# A minibinder for a Mytilus cytochrome b5-like protein

The target was a cytochrome b5-like protein from the mussel Mytilus, possibly a single domain of a longer chain. Its site combined helical surfaces with neighboring loops, offering hydrophobic side chains bordered by acidic ones. All structures and binding effects described here were computed, not measured.

Target sequence: MSATLRRVHQADSCIISPTTEVVNVQTSKYTLTEVADHQDMTSCWIIIENKVYDVTKFLFEHPGGYDILLEHAGRDATCAFEDVGHSRDAIQILQDYCIGDVIKNK

Starting binder, 74 residues: PSEEMREYADNIIRMVKHSIRRLAGDDEDLEEAEREVERRIREAARSGDKEAIIRVARALLKKYKRIFRARASS

Here is the predicted structure of the unmutated complex.
């Protein structure tokens, strides 16, 4: 859900922008194009099982051993993750970096 | 710098080079860019401060992303 720049007030047209929910839950949705724009260490997003993870901070905190994340920056890494059999600990750590879902065919 | 800090810096260097290499492809200036990355990040590592390394790494990525993207869009 994109943030709205419009002010919350009694506008001339009475357009009520939703008070944009603080995205504290995994309800934000992203297109593949948006994810692809985040493909390096300045901003690195990956997709695993239709969930988008912003792993930029993780890569700086845990350099080494997670090159698969950088290799698939801006892309879907589901198959690569399954092929290498990542531990439950790695998957659990990534949950803290989940920012939303990929848009499904709509 | 401590052995931990040197290892951290080396890992950051490797990841920054990986990102720059993806942007540059066969660009003739890639090798020089990679040497600058090594030099500046190792210099930052002498401070013993990971934040200094991160700031330098981000600056290098921004610099070379701008340079190599401009060449790709021509």
């Amino acid at each position: 859900m994109s943030a709205t720049l419009r002010r919350v007030h009694q506008a001339d047209s009475c357009i009520i922008s939703p008070t944009t929910e603080v995205v504290n839950v995994q309800t934000s949705k992203y297109t593949l194009t948006e994810v692809a724009d985040h493909q390096d260490m300045t901003s690195c997003w990956i997709i695993i099982e239709n969930k988008v993870y912003d792993v930029t901070k993780f890569l700086f905190e845990h350099p080494g051993g997670y090159d698969i994340l950088l290799e698939h920056a801006g892309r879907d890494a589901t198959c690569a993750f399954e092929d290498v059999g990542h531990s439950r600990d790695a998957i659990q750590i990534l949950q803290d970096y989940c920012i939303g879902d990929v848009i499904k065919n709509k | 710098p401590s052995e931990e800090m040197r290892e951290y810096a080396d890992n950051i260097i490797r990841m920054v080079k990986h990102s720059i290499r993806r942007l540059a492809g066969d660009d003739e200036d890639l090798e020089e860019a990679e040497r600058e990355v090594e030099r500046r990040i190792r210099e930052a590592a002498r401070s013993g401060d990971k934040e200094a390394i991160i700031r330098v790494a981000r600056a290098l990525l921004k610099k070379y992303k701008r340079i190599f993207r401009a060449r790709a869009s021509s």

The binder's first helix lay across target M41, L59, F60, P63 and L70, while its third reached target F60 and the D40–T42 loop. Each variant was built on the current lead, initially the starting design, and compared with it. All changes were in the binder.

## The acidic rim and target L70

H18K with K65R was predicted to be harmless but no improvement, leaving the starting design in place. In the first helix, K18 kept the histidine's packing on target L70 and E71 and added a salt bridge to E71. In the third, R65 retained the salt bridge to target D40 and hydrogen-bonded to T42 and the D37 backbone. Such polar contacts may gain little when water competes for them.

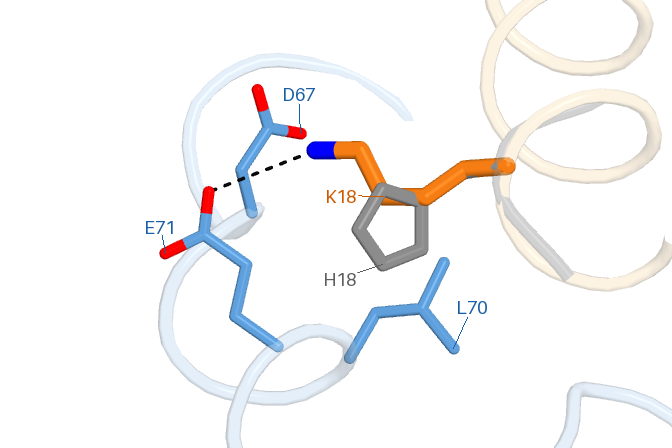
H18K near target D67, L70 and E71, with the old side chain gray, the new one orange and target residues blue. In every panel, a dashed line is a polar contact in that particular model; the text counts only contacts that most of the models share.

Combining H18Y and S19N was predicted to be helpful, and this variant became the current lead. Y18 rested on target L70, giving up the histidine's contact with E71. Serine 19 had hardly reached the target, whereas asparagine packed against D40 and M41 and hydrogen-bonded to the M41 backbone. Either the larger ring or the longer polar reach could have been responsible.

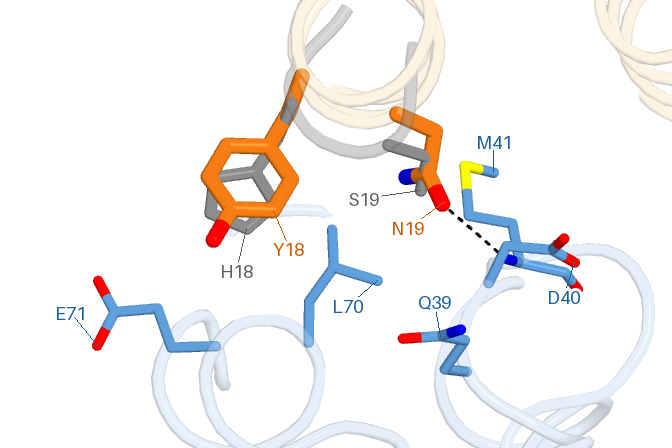
S19N and H18Y with target Q39, D40, M41, L70 and E71.

## Target F60, P63 and the D40–T42 loop

The N11T and L61W variant was predicted to bind about as well as the current lead and was not kept. In the first helix, T11 still touched target P63 but lost G64 and the hydrogen bond to the P63 backbone. In the third, W61 extended leucine's coverage of target M41 and T42 to D40, with a hydrogen bond there. Gains and losses may have cancelled.

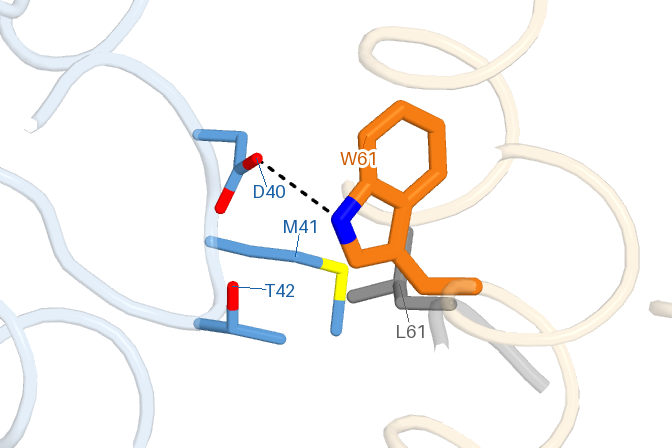
L61W beside target D40, M41 and T42.

I12V together with I54Y was computed to be unfavorable and was dropped. The shorter V12, in the first helix, kept target P63 but no longer reached F60. Y54, in the third, met F60 as isoleucine had, while binder N11 lost its hydrogen bond. Thinner hydrophobic coverage of F60 was a plausible cause, although the bulky tyrosine may also have fitted poorly.

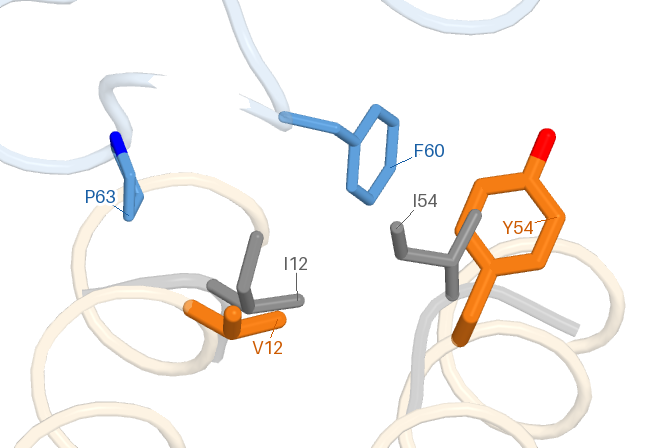
I12V and I54Y with target F60 and P63.

Y18F plus N19V was expected to hurt, so the current lead stayed. F18 lay on target L70 like the tyrosine. V19 still packed against target D40 and M41, but its nonpolar side chain could not hydrogen-bond to the M41 backbone. That was the clearest loss, though removing the tyrosine hydroxyl may have contributed.

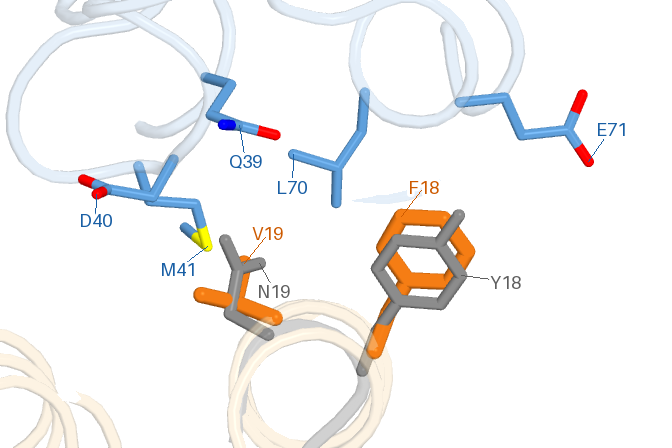
N19V and Y18F with target Q39, D40, M41, L70 and E71.

A variant carrying N11S and K65Y was predicted to bind worse and was set aside. S11 kept target P63 but lost G64 and the backbone hydrogen bond. Y65 replaced the salt bridge to target D40 with packing on D40 and T42, probably a poor exchange beside an acid. Binder M15 also shifted from target L59 and L70 toward F60.

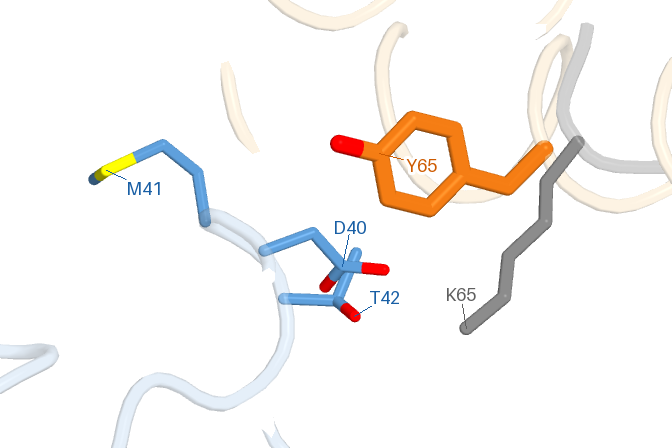
K65Y beside target D40, M41 and T42.

## The first helix between target M41 and L70

N19D with S73N was computed to be favorable and became the current lead. D19 preserved the hydrogen bond to the target M41 backbone and traded packing on M41 for L70, although it put a negative charge near target D40. Position 73, in the third helix, made no stable target contact before or after. These contacts did not clearly explain the gain.

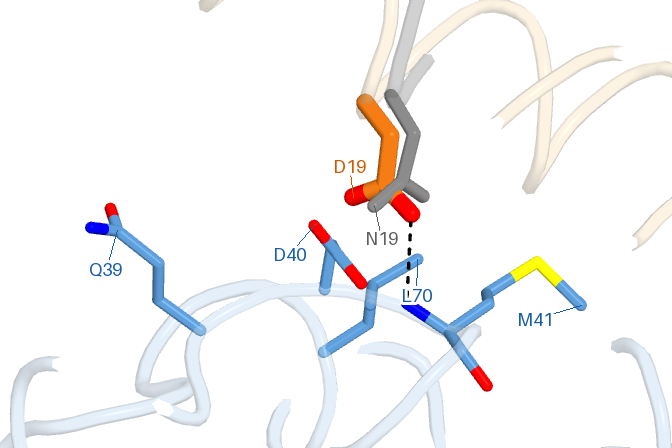
N19D among target Q39, D40, M41 and L70.

Pairing D19S with R22Q was predicted to be harmful, and neither was kept. S19 only grazed target D40, M41 and L70, without aspartate's hydrogen bond. Q22 lost the arginine's hydrogen bond to the target Q39 backbone and found no lasting partner. Shortening both side chains probably loosened this end of the first helix.

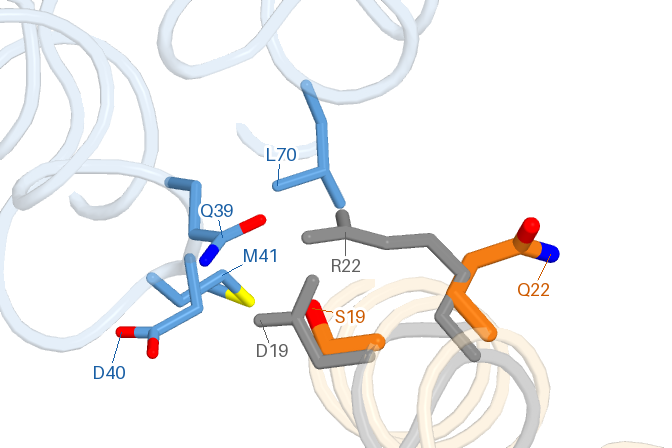
D19S and R22Q with target Q39, D40, M41 and L70.

N11W and Y18V together were expected to hurt and were discarded. W11 added packing on target D67 and L70 and hydrogen-bonded to the backbone of L59 instead of P63. V18 kept target L70 but lost E71. Binder I12 and M15 both lost target P63, suggesting that tryptophan displaced useful neighbors, though valine also offered less surface than tyrosine.

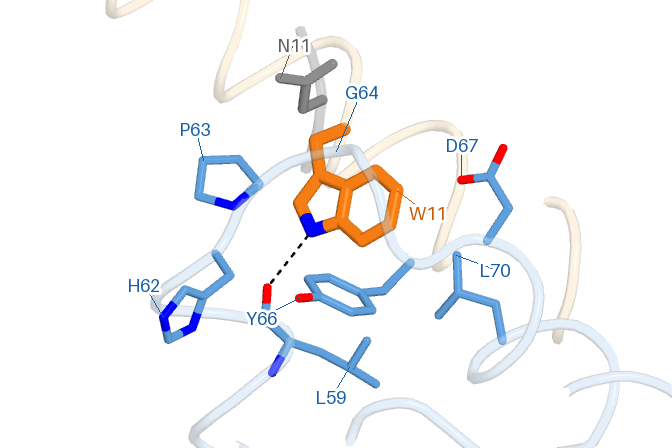
N11W with target L59, H62, P63, G64, Y66, D67 and L70.

Predicted binding was essentially unchanged by D19N with R22N, and the current lead was retained. N19 kept the hydrogen bond to the target M41 backbone and removed the like charge near D40, but lost L70. N22 gave up the bond to target Q39. Either that bond mattered little or relief of the repulsion offset its loss.

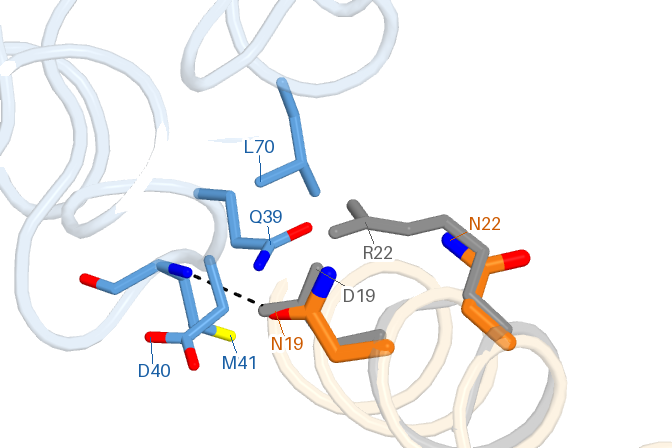
D19N and R22N with target Q39, D40, M41 and L70.

The M15A and I54L variant was predicted to bind far worse and was rejected. It could not be placed reliably on the target, so its contacts were unknown. M15 had spanned target M41, L59, P63 and L70, and I54 had touched F60. Alanine probably left the central hydrophobic patch unfilled, although the leucine's effect was not separated.

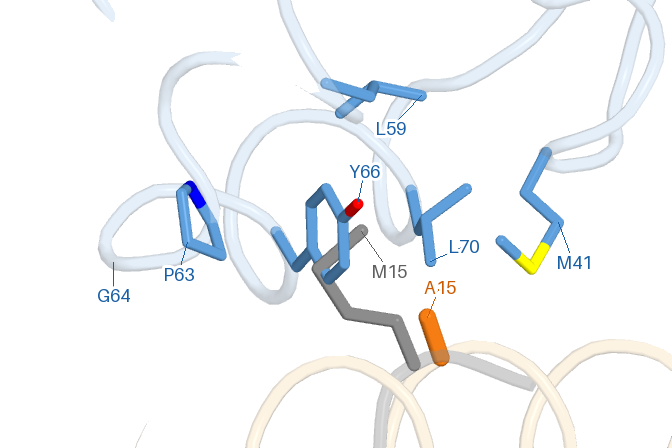
M15A with target M41, L59, P63, G64, Y66 and L70.

## Both helices at the D40–T42 loop

D19L combined with K65Q was computed to be strongly unfavorable and was not adopted. The modelled complex was too uncertain to interpret. Leucine could not reproduce D19's hydrogen bond to the target M41 backbone, and neutral glutamine could not replace K65's salt bridge to target D40. Losing polar anchors from both helices may have released the loop.

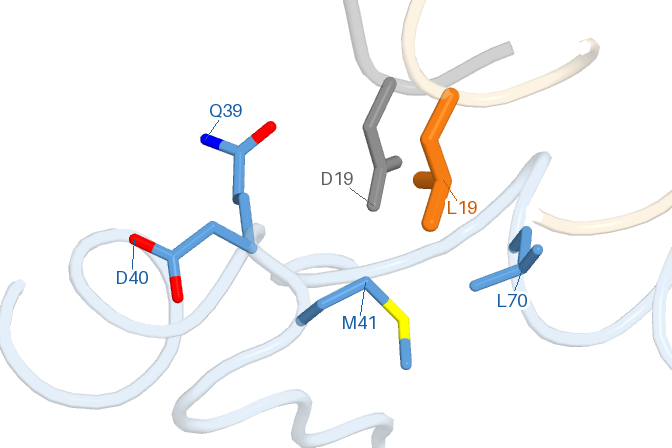
D19L among target Q39, D40, M41 and L70.

D19S with L61F was predicted to bind better, making this the current lead. S19 packed on target M41, without the hydrogen bond or the like charge near D40. F61 covered target D40 as well as M41 and T42. The first helix also resettled: binder R14 traded its salt bridge with target D67 for packing on Y66, M15 left P63 and gained F60 and Y66, and N11 lost its hydrogen bond. Since D19S had earlier belonged to an unfavorable pair, the ring may have driven the gain, but it was never tested alone.

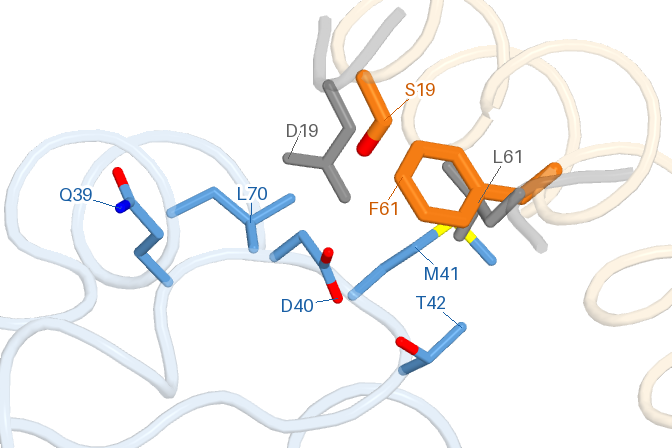
D19S and L61F with target Q39, D40, M41, T42 and L70.

S19N plus R22K was predicted to be very harmful and was dropped. N19 kept serine's packing on target M41 and added a hydrogen bond to its backbone. K22 lost the arginine's bond to the target L70 backbone and only brushed Q39 and L70. The contacts did not explain so large a fall, though asparagine may have suited the binder less once F61 shared the loop.

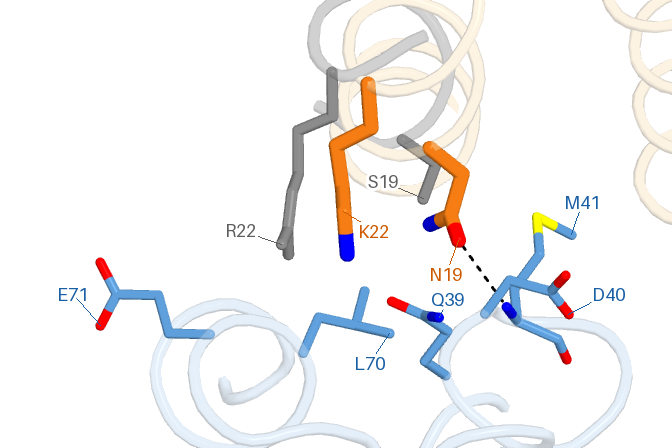
S19N and R22K with target Q39, D40, M41, L70 and E71.

## The first helix along target Y66

M15R with R22E was computed to be unfavorable, leaving the current lead unchanged. Methionine had packed on target L59, F60, Y66 and L70. R15 instead packed on P63 and L70, formed a salt bridge with D67 and hydrogen-bonded to the L59, P63 and G65 backbones. E22 lost the bond to target L70, and binder R14 and Y18 lost target Y66. Polar bonds probably could not repay placing a charge in a hydrophobic patch, and glutamate may have disfavored the acidic surroundings.

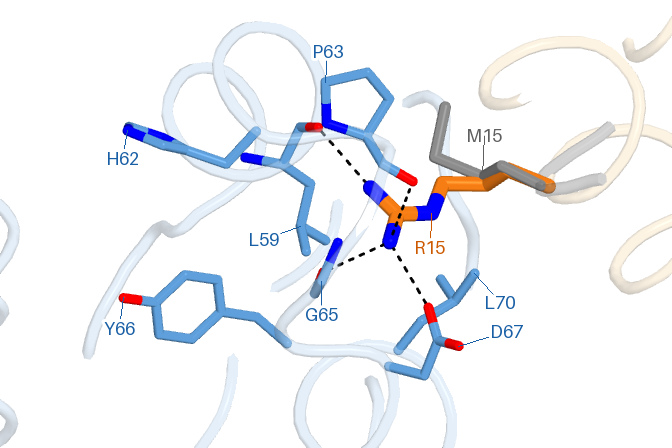
M15R with target L59, H62, P63, G65, Y66, D67 and L70.

R14H and R22A were together predicted to be harmless, with no gain to carry forward. H14 rested on target Y66 as arginine had, while A22 gave up the hydrogen bond to the target L70 backbone. That bond appeared dispensable, making its loss alone an unlikely explanation for the setbacks with K22 and E22.

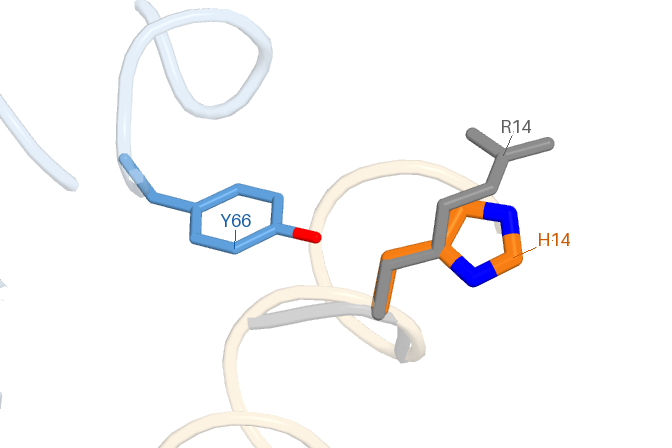
R14H beside target Y66.

N11T with R14D was expected neither to help nor to hurt, and the current lead stood. T11 kept target P63 but lost G64. D14 still packed on target Y66 despite the reversed charge, suggesting that position 14 did not need to be positive in this arrangement.

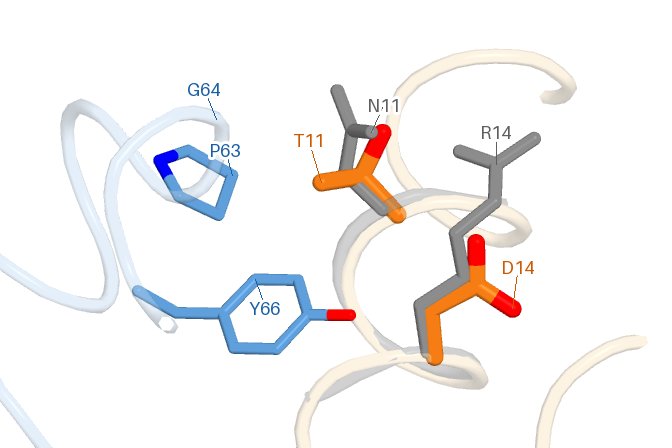
N11T and R14D with target P63, G64 and Y66.

## The interface as a whole

The best design came from the D19S and L61F variant. It differed from the start by H18Y, L61F and S73N, with position 19 back at serine. It was predicted to bind far better than the start, with a confidently modelled interface.

Final binder: PSEEMREYADNIIRMVKYSIRRLAGDDEDLEEAEREVERRIREAARSGDKEAIIRVARALFKKYKRIFRARANS

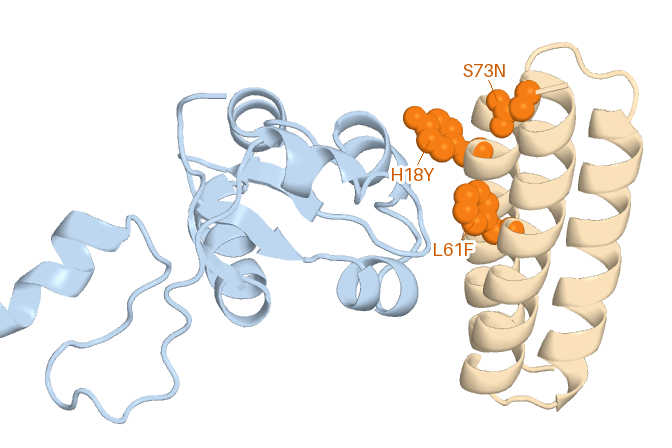
The final complex, with the target pale blue, the binder pale orange and side chains that differ from the start as orange spheres.

The predictions favored a hydrophobic center, with flexible binder M15 across target L59, F60, Y66 and L70, and Y18 on Y66 and L70. Binder Y8 and I12 covered target F60 and P63, while I54 and R58 flanked F60. At the target's D40–T42 loop, the preferred combination was aromatic F61, small polar S19 and positive K65 opposite D40. Binder positions 14 and 22 tolerated some quite different side chains, and position 11 accepted threonine.

Since changes came in pairs, the cautions were inferences. The predictions argued against shrinking or charging position 15, shortening 12, placing tryptophan at 11, making 19 hydrophobic or removing the positive charge at 65. Overall, they favored well-fitted nonpolar packing with a polar anchor at the loop over simply adding hydrogen bonds and salt bridges.